User: The target is an HNH endonuclease from Flavobacteriaceae: MDFEGTPYLYPVAANQKNIVKIKMTGSRKNDNKLAYELSGIKKDGMYTWHHLDDYNPLINTCTMQLVIKKVHRAAVPHYGSVELFKKILKVEKY

The starting antibody Fv, numbered sequentially along each chain, is: VH: EVQLVESGGGLVKPGGSLKLSCAASGFDVDDFGLSWVRQTPEKRLEWVAMIRAFTGSTYYPDSVKGRFTISRDNAKNTLYLQMSSLRSEDTAMYYCARYSGNRPFPYWGQGTLVTVSA VL: DIQMTQSPASQSASLGESVTITCLASQTIDIALAWYQQKPGKSPQLLIYAANRLNDGVPSRFSGSGSGTKFSFKISSLQAEDFVSYYCQQTFSFPLTFGGGTKLEIK

A model of the two together, with the target as the first chain:
Amino acid sequence: MDFEGTPYLYPVAANQKNIVKIKMTGSRKNDNKLAYELSGIKKDGMYTWHHLDDYNPLINTCTMQLVIKKVHRAAVPHYGSVELFKKILKVEKY
Amino acid sequence: EVQLVESGGGLVKPGGSLKLSCAASGFDVDDFGLSWVRQTPEKRLEWVAMIRAFTGSTYYPDSVKGRFTISRDNAKNTLYLQMSSLRSEDTAMYYCARYSGNRPFPYWGQGTLVTVSA
Amino acid sequence: DIQMTQSPASQSASLGESVTITCLASQTIDIALAWYQQKPGKSPQLLIYAANRLNDGVPSRFSGSGSGTKFSFKISSLQAEDFVSYYCQQTFSFPLTFGGGTKLEIK
């Protein structure tokens, strides 16, 4: 699910980004940490980073969006990029 | 200082083609969703194309699907709208517009006029 | 597709009065609604997003409300520069759609 342009993304200031491209790290914790570093956003407990289904195995990248936790939980069955990463790299847990 | 400047509008006959450009400055065109929105002579606003941040996924309403193509050139930092099989109802002022996170269109260009008539 | 029905199409008012413009969505759009102002000869300008949030630099006399299918936009204490056109837009699903617009005219 892509939330760009919807009210469910973190309301950014002028020098912040709520949509970033990361090199995937093999863990959600480290992916989230990297996304915060690229975003310029201070962690907010009401929001969580959502992996889009655009994993690129040639350059190991995925787009992430900082979305309201409540909305992200409703979208959880759509983990395309994480599942593709696990299949290609034969990782059992992410 | 985000800026968007459209160009390439003009007069074209029905069935013709035209390519619009939107030169962007103050941001990279890959990093944000970008849309073309047109305003008809009757002042109706119509969304006509979008390209998503990073993924580059494209979306169109049925009224232009198959006739219009949105694209971007990251090296030139420019958004395009390739229009073909133009009809009189495509006559409008064409704006490019940029998303800003959860704000749909806080940034618009000045527009470029496309007139389709015999 | 989600149809946005905006009313009224035109409205007359005097300086200092308040006006309310309504948008109805043909199906729920939750809070995914924006309001734009357009001055003659200019591109639209975002005023309100997420139904009730003011964009940066927008005066507090502008406000928005609603959720689901019915949305309202209010201008309190009308100023001379407010007598222009206004549009709503849903951002819930593609195709993105706009209301038909409201032209606000001075009495």

Reply: All structures and outcomes here come from computed predictions rather than measurements.

User: What do heavy-chain Asn102Asp and light-chain Phe94Leu do together?

Reply: The modelled interaction gets stronger, and this mutant becomes the incumbent. In CDR-H3, Asn102 rests against target Pro7 and Pro11, whereas Asp102 meets target Leu9 and hydrogen-bonds to Asn18, whose amide suits a carboxylate. Light-chain position 94 has no lasting contact either way. Elsewhere, light-chain Arg53 reaches target Pro11 and light-chain Thr91 bonds to the target Gly5 backbone, while heavy-chain Asp31 loses its salt bridge to target Lys17.

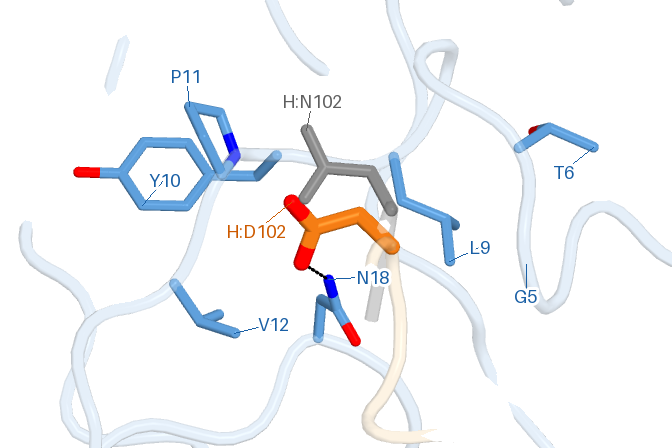
Heavy-chain Asn102Asp, old side chain gray and new orange, with target Leu9, Pro11 and Asn18 in blue. Dashes in these pictures mark polar contacts in a single prediction; the discussion ignores those that don't recur across predictions.

User: What about heavy-chain Thr55Asp with Pro104Ala?

Reply: Predicted affinity is far lower. In the incumbent, Thr55 lies against target Asp54 and Pro104 grazes target Gly5. The mutant cannot be placed reliably, so repulsion between the aspartates is only a guess, and neither mutation can be singled out.

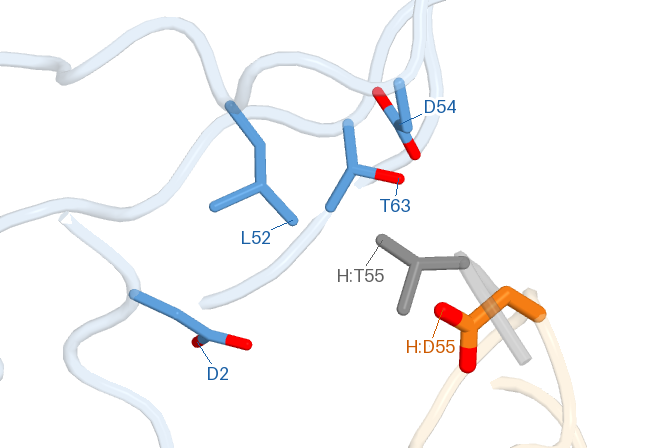
Heavy-chain Thr55Asp with target Asp2, Asp54 and Thr63.

User: And heavy-chain Arg52Gly with Tyr99Arg?

Reply: This pair is predicted to destabilize the complex greatly. The incumbent's Arg52, in CDR-H2, forms salt bridges with target Asp2 and Glu4 and bonds to the latter's backbone, while Tyr99 covers target Glu4 and Gly5. Glycine cannot supply that charge pairing, a plausible cost, but the mutant's geometry is uncertain and Arg99 may contribute.

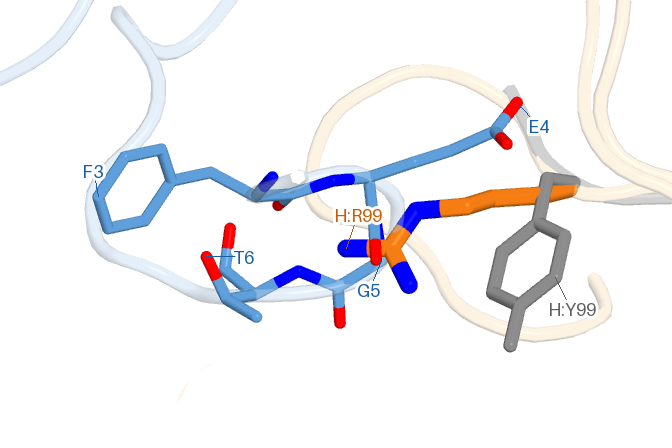
Heavy-chain Tyr99Arg, overlaid on the incumbent's pose, with target Glu4 and Gly5.

User: How do heavy-chain Asp28Thr and Asp102Gln fare?

Reply: They underperform badly in silico, yielding no trustworthy arrangement. Asp28 has no persistent target contact, while Asp102 engages target Leu9 and Asn18. The longer, neutral glutamine may fit there poorly, though its effect is not isolated.

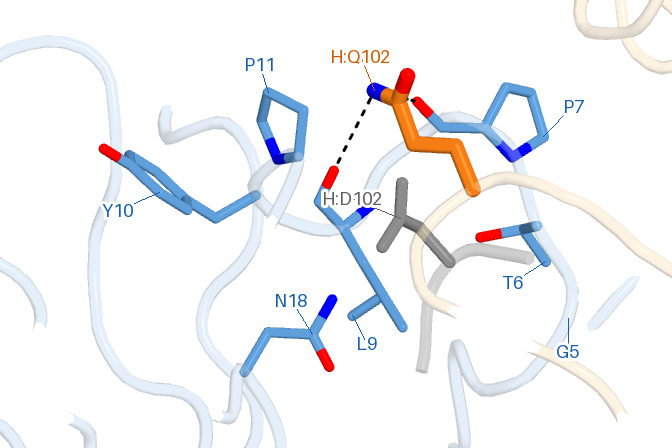
Heavy-chain Asp102Gln with target Leu9 and Asn18.

User: What happens with heavy-chain Thr55Asn and Gly101Ser?

Reply: The modelled interaction gets much weaker, and the new contacts are unresolved. Beforehand, Thr55 touches target Asp54, and Gly101 hydrogen-bonds to target Gly5, backbone to backbone. Such a close approach may leave no room for a side chain, although Asn55 could also be responsible.

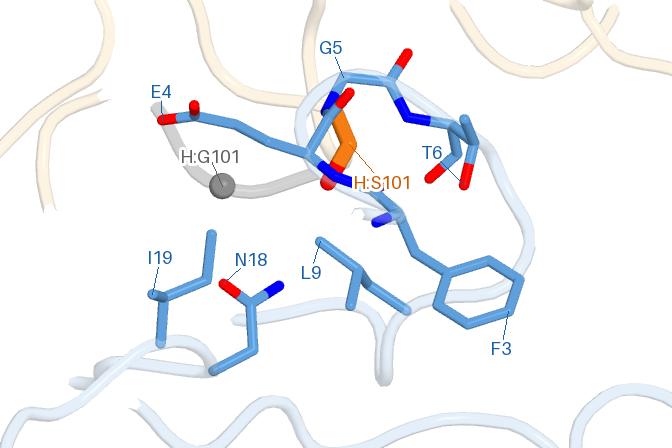
Heavy-chain Gly101Ser, overlaid on the incumbent's pose, with target Gly5, Leu9 and Asn18.

User: What does heavy-chain Ser57Arg do?

Reply: Predicted affinity is higher, and the mutation is kept. Serine at this CDR-H2 position has no regular partner, but arginine forms a salt bridge with target Asp53. Its length and positive charge apparently bring another acidic residue within reach.

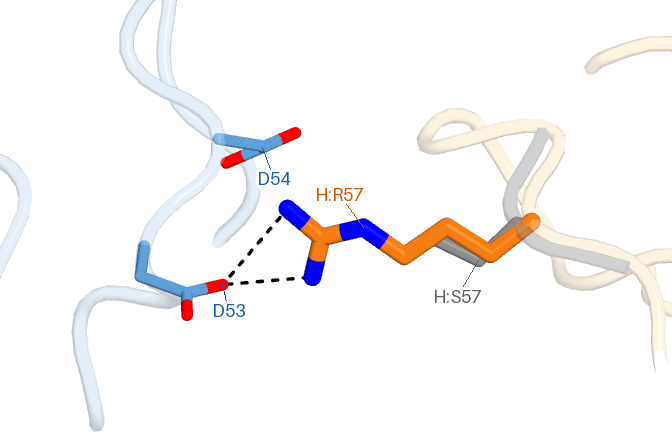
Heavy-chain Ser57Arg with target Asp53 and Asp54.

User: And heavy-chain Phe32His?

Reply: Predicted affinity is essentially unchanged, so the incumbent stays. Either ring in CDR-H1 only brushes target Glu4, probably leaving little to gain or lose.

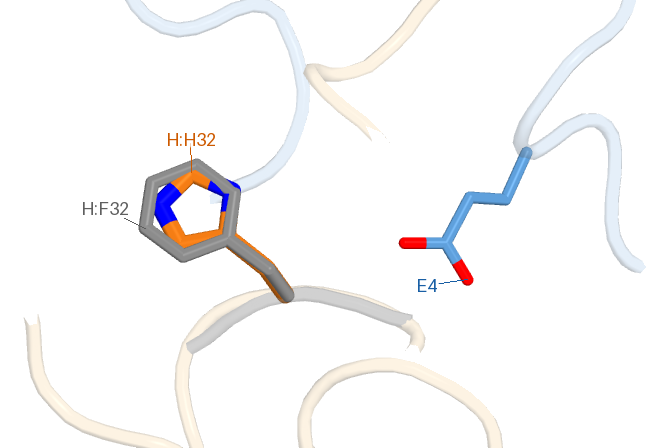
Heavy-chain Phe32His with target Glu4.

User: How about heavy-chain Asp30Glu?

Reply: It roughly ties in silico and is not adopted. Both acids form a salt bridge with target Lys21, whose flexible side chain presumably accommodates the extra length.

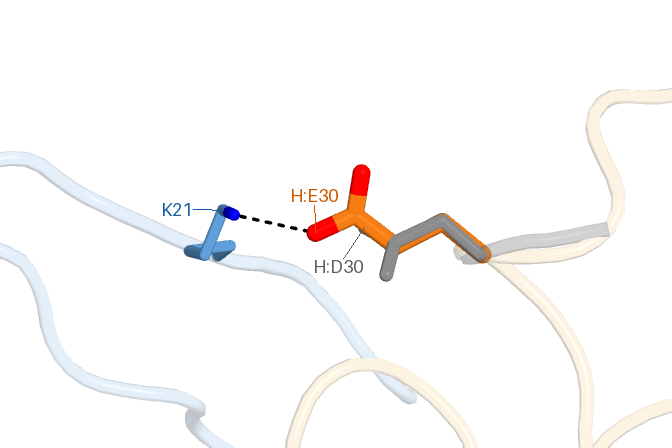
Heavy-chain Asp30Glu with target Lys21.

User: What follows from heavy-chain Phe54Val?

Reply: The modelled interaction gets far weaker. Phenylalanine in CDR-H2 spreads across target strand residues Ile19, Val20, Lys21 and Thr63. Valine misses target Val20, suggesting it is too small for this surface. The links from heavy-chain Asp30, heavy-chain Asp102 and light-chain Thr91 to target Lys21, Asn18 and Gly5, respectively, also disappear. New packing by other binder residues against target Thr63 and Pro11 evidently does not compensate.

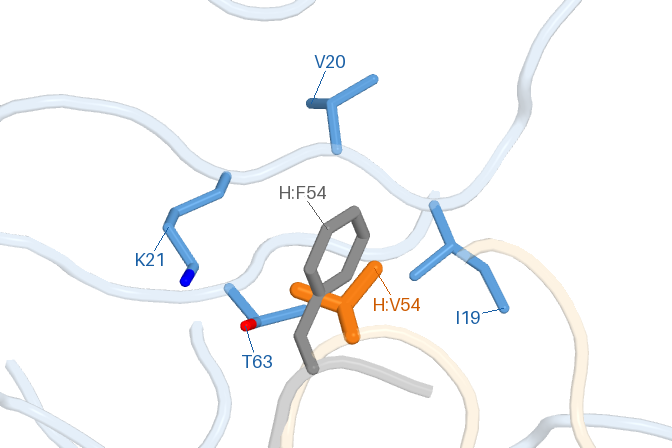
Heavy-chain Phe54Val with target Ile19, Val20, Lys21 and Thr63.

User: And heavy-chain Tyr99Ile?

Reply: This mutant outperforms the incumbent in silico and replaces it. Isoleucine in CDR-H3 keeps tyrosine's contact with target Glu4 but not Gly5, and light-chain Thr91 loses its hydrogen bond to that glycine. A compact aliphatic side chain may fit more comfortably, but the contacts do not explain the gain.

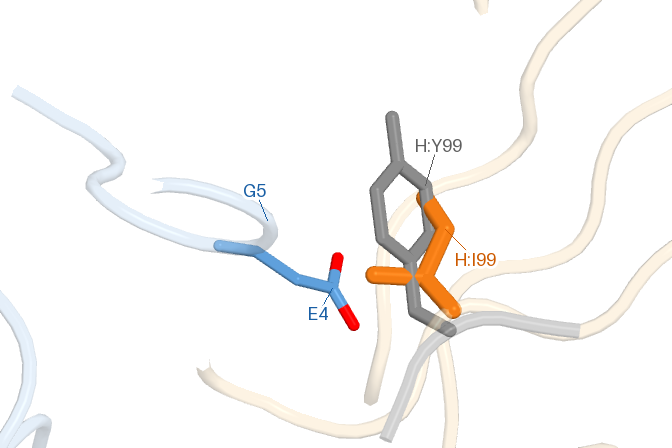
Heavy-chain Tyr99Ile, the earlier binder overlaid on the new pose, with target Glu4 and Gly5.

User: What about light-chain Ala32Val?

Reply: The modelled interaction holds steady, and alanine stays. In CDR-L1, alanine touches target Pro7, while valine also reaches Thr6 and Tyr8. Other binder residues gain contacts with target Pro7, Leu9 and Lys17, so a busier interface need not mean higher predicted affinity.

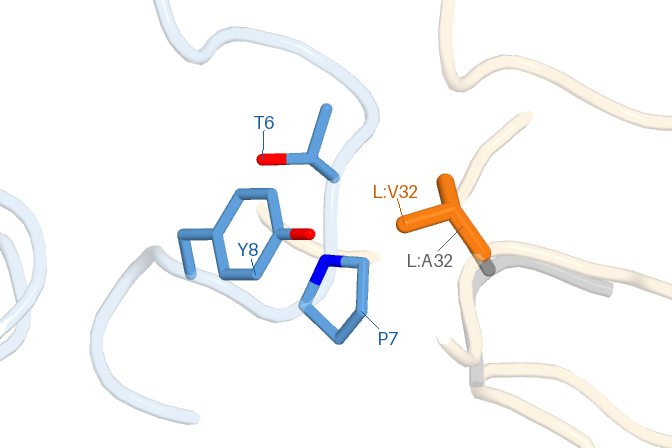
Light-chain Ala32Val with target Thr6, Pro7 and Tyr8.

User: How does light-chain Thr91Asn fare?

Reply: Predicted affinity is lower. Threonine in CDR-L3 skims target Gly5, Thr6 and Pro7. Asparagine hydrogen-bonds to the target Gly5 backbone, and heavy-chain Asp102 gains contact with target Leu9. These additions do not account for the decline; perhaps burying the amide costs more than its bond returns.

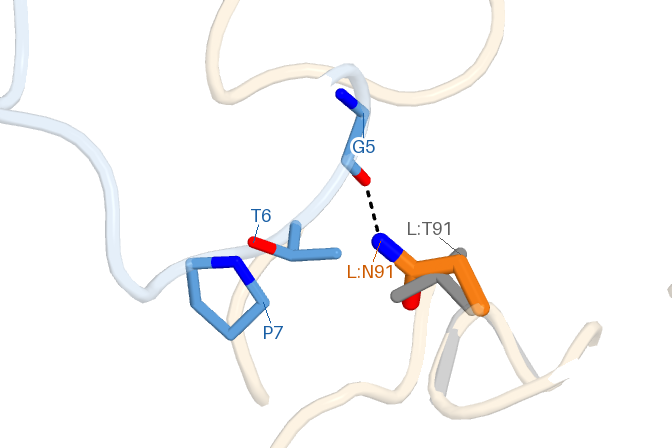
Light-chain Thr91Asn with target Gly5, Thr6 and Pro7.

User: What does heavy-chain Asp102Asn do?

Reply: The reversion is predicted to destabilize the complex sharply. Asparagine lies against target Leu9 and Pro11 but loses the hydrogen bond to Asn18, and heavy-chain Arg103 lets go of the target Val12 backbone. This isolates position 102, suggesting that aspartate drives the first mutant's gain, perhaps by positioning CDR-H3.

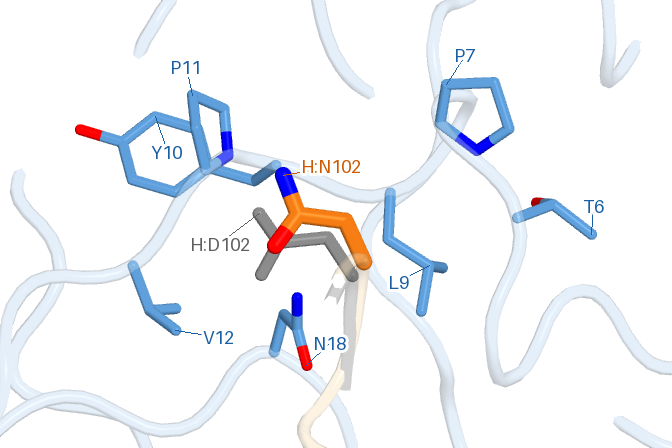
Heavy-chain Asp102Asn with target Leu9, Pro11, Val12 and Asn18.

User: And heavy-chain Asp31Tyr with Gly101Leu?

Reply: The pair underperforms by a wide margin in silico, with no dependable placement. The incumbent's Asp31 hardly reaches target Lys17, while Gly101 makes the backbone bond to target Gly5. Crowding by leucine would fit the earlier serine result, though both come with a second mutation.

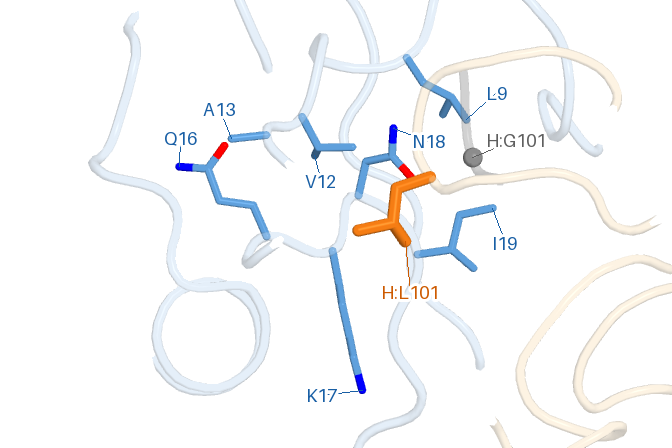
Heavy-chain Gly101Leu, overlaid on the incumbent's pose, with target Leu9, Val12 and Asn18.

User: What about heavy-chain Ala53Met with light-chain Ala50Arg?

Reply: Predicted affinity is much lower. Heavy-chain Met53 retains alanine's backbone bond to target Glu4 and adds packing against Glu4 and Ile19. Light-chain Ala50 only grazes target Pro7, whereas arginine bonds to the target Pro7 and Leu9 backbones and presses on Pro7 and Pro11. Heavy-chain Asp102 gains target Leu9, but heavy-chain Arg103 loses its bond to target Val12. Bulk at either site may disturb the fit.

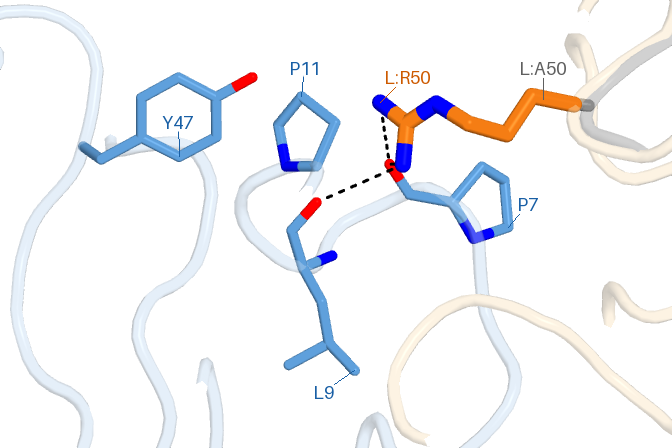
Light-chain Ala50Arg with target Pro7, Leu9 and Pro11.

User: How does heavy-chain Asp31Trp fare?

Reply: It performs about equally in silico, so the incumbent stands. Tryptophan leans on target Lys17, which aspartate scarcely meets, but heavy-chain Asp30 loses its salt bridge to target Lys21, possibly offsetting that. Tolerance of this large ring points toward Gly101Leu as the problem in the Asp31Tyr pair.

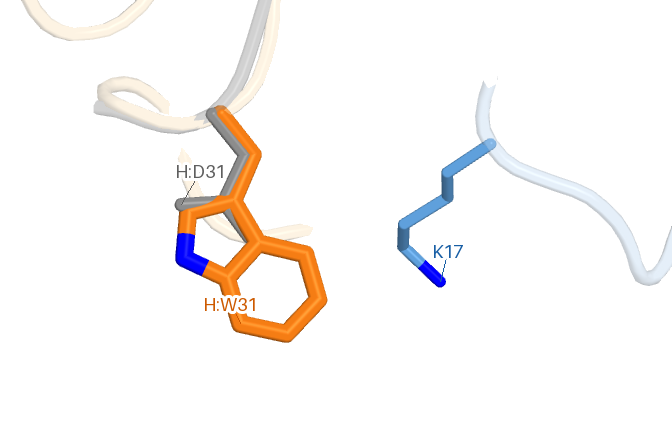
Heavy-chain Asp31Trp with target Lys17.

User: Which design is best overall?

Reply: The incumbent carries heavy-chain Ser57Arg, Tyr99Ile and Asn102Asp plus light-chain Phe94Leu. Its predicted affinity is far higher than the starting design's, and its interface is confidently modelled: VH: EVQLVESGGGLVKPGGSLKLSCAASGFDVDDFGLSWVRQTPEKRLEWVAMIRAFTGRTYYPDSVKGRFTISRDNAKNTLYLQMSSLRSEDTAMYYCARISGDRPFPYWGQGTLVTVSA VL: DIQMTQSPASQSASLGESVTITCLASQTIDIALAWYQQKPGKSPQLLIYAANRLNDGVPSRFSGSGSGTKFSFKISSLQAEDFVSYYCQQTFSLPLTFGGGTKLEIK

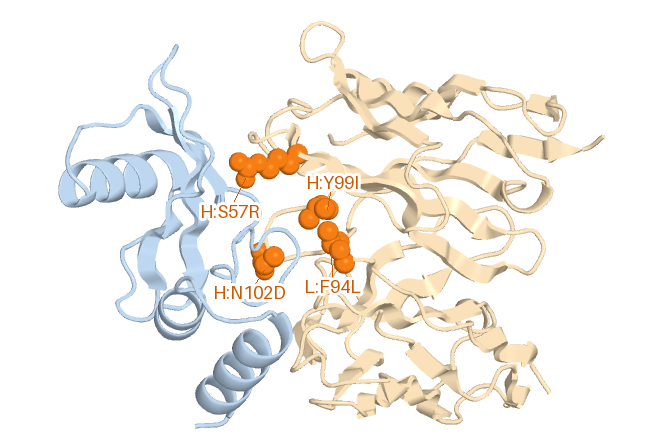
The final complex, target pale blue and binder pale orange, with mutated side chains as orange spheres.

User: What does this target want from a binder?

Reply: On the heavy chain, the predictions favor arginines at 52 and 57 facing target Asp2, Glu4 and Asp53, a broad aromatic at 54 over the target strands, and aspartate at 102 for target Asn18. Isoleucine is preferred to tyrosine at 99, and either acid at 30 pairs with target Lys21. Light-chain Asp30, Ile31, Ala32 and Arg53 line the target loop from Pro7 to Pro11.

The predictions argue against shrinking heavy-chain Phe54, replacing heavy-chain Asp102 with an amide, or putting asparagine at light-chain 91. More tentatively, because the evidence comes from paired mutations, they favor retaining heavy-chain Arg52, Thr55 and Gly101, and keeping heavy-chain 53 and light-chain 50 small.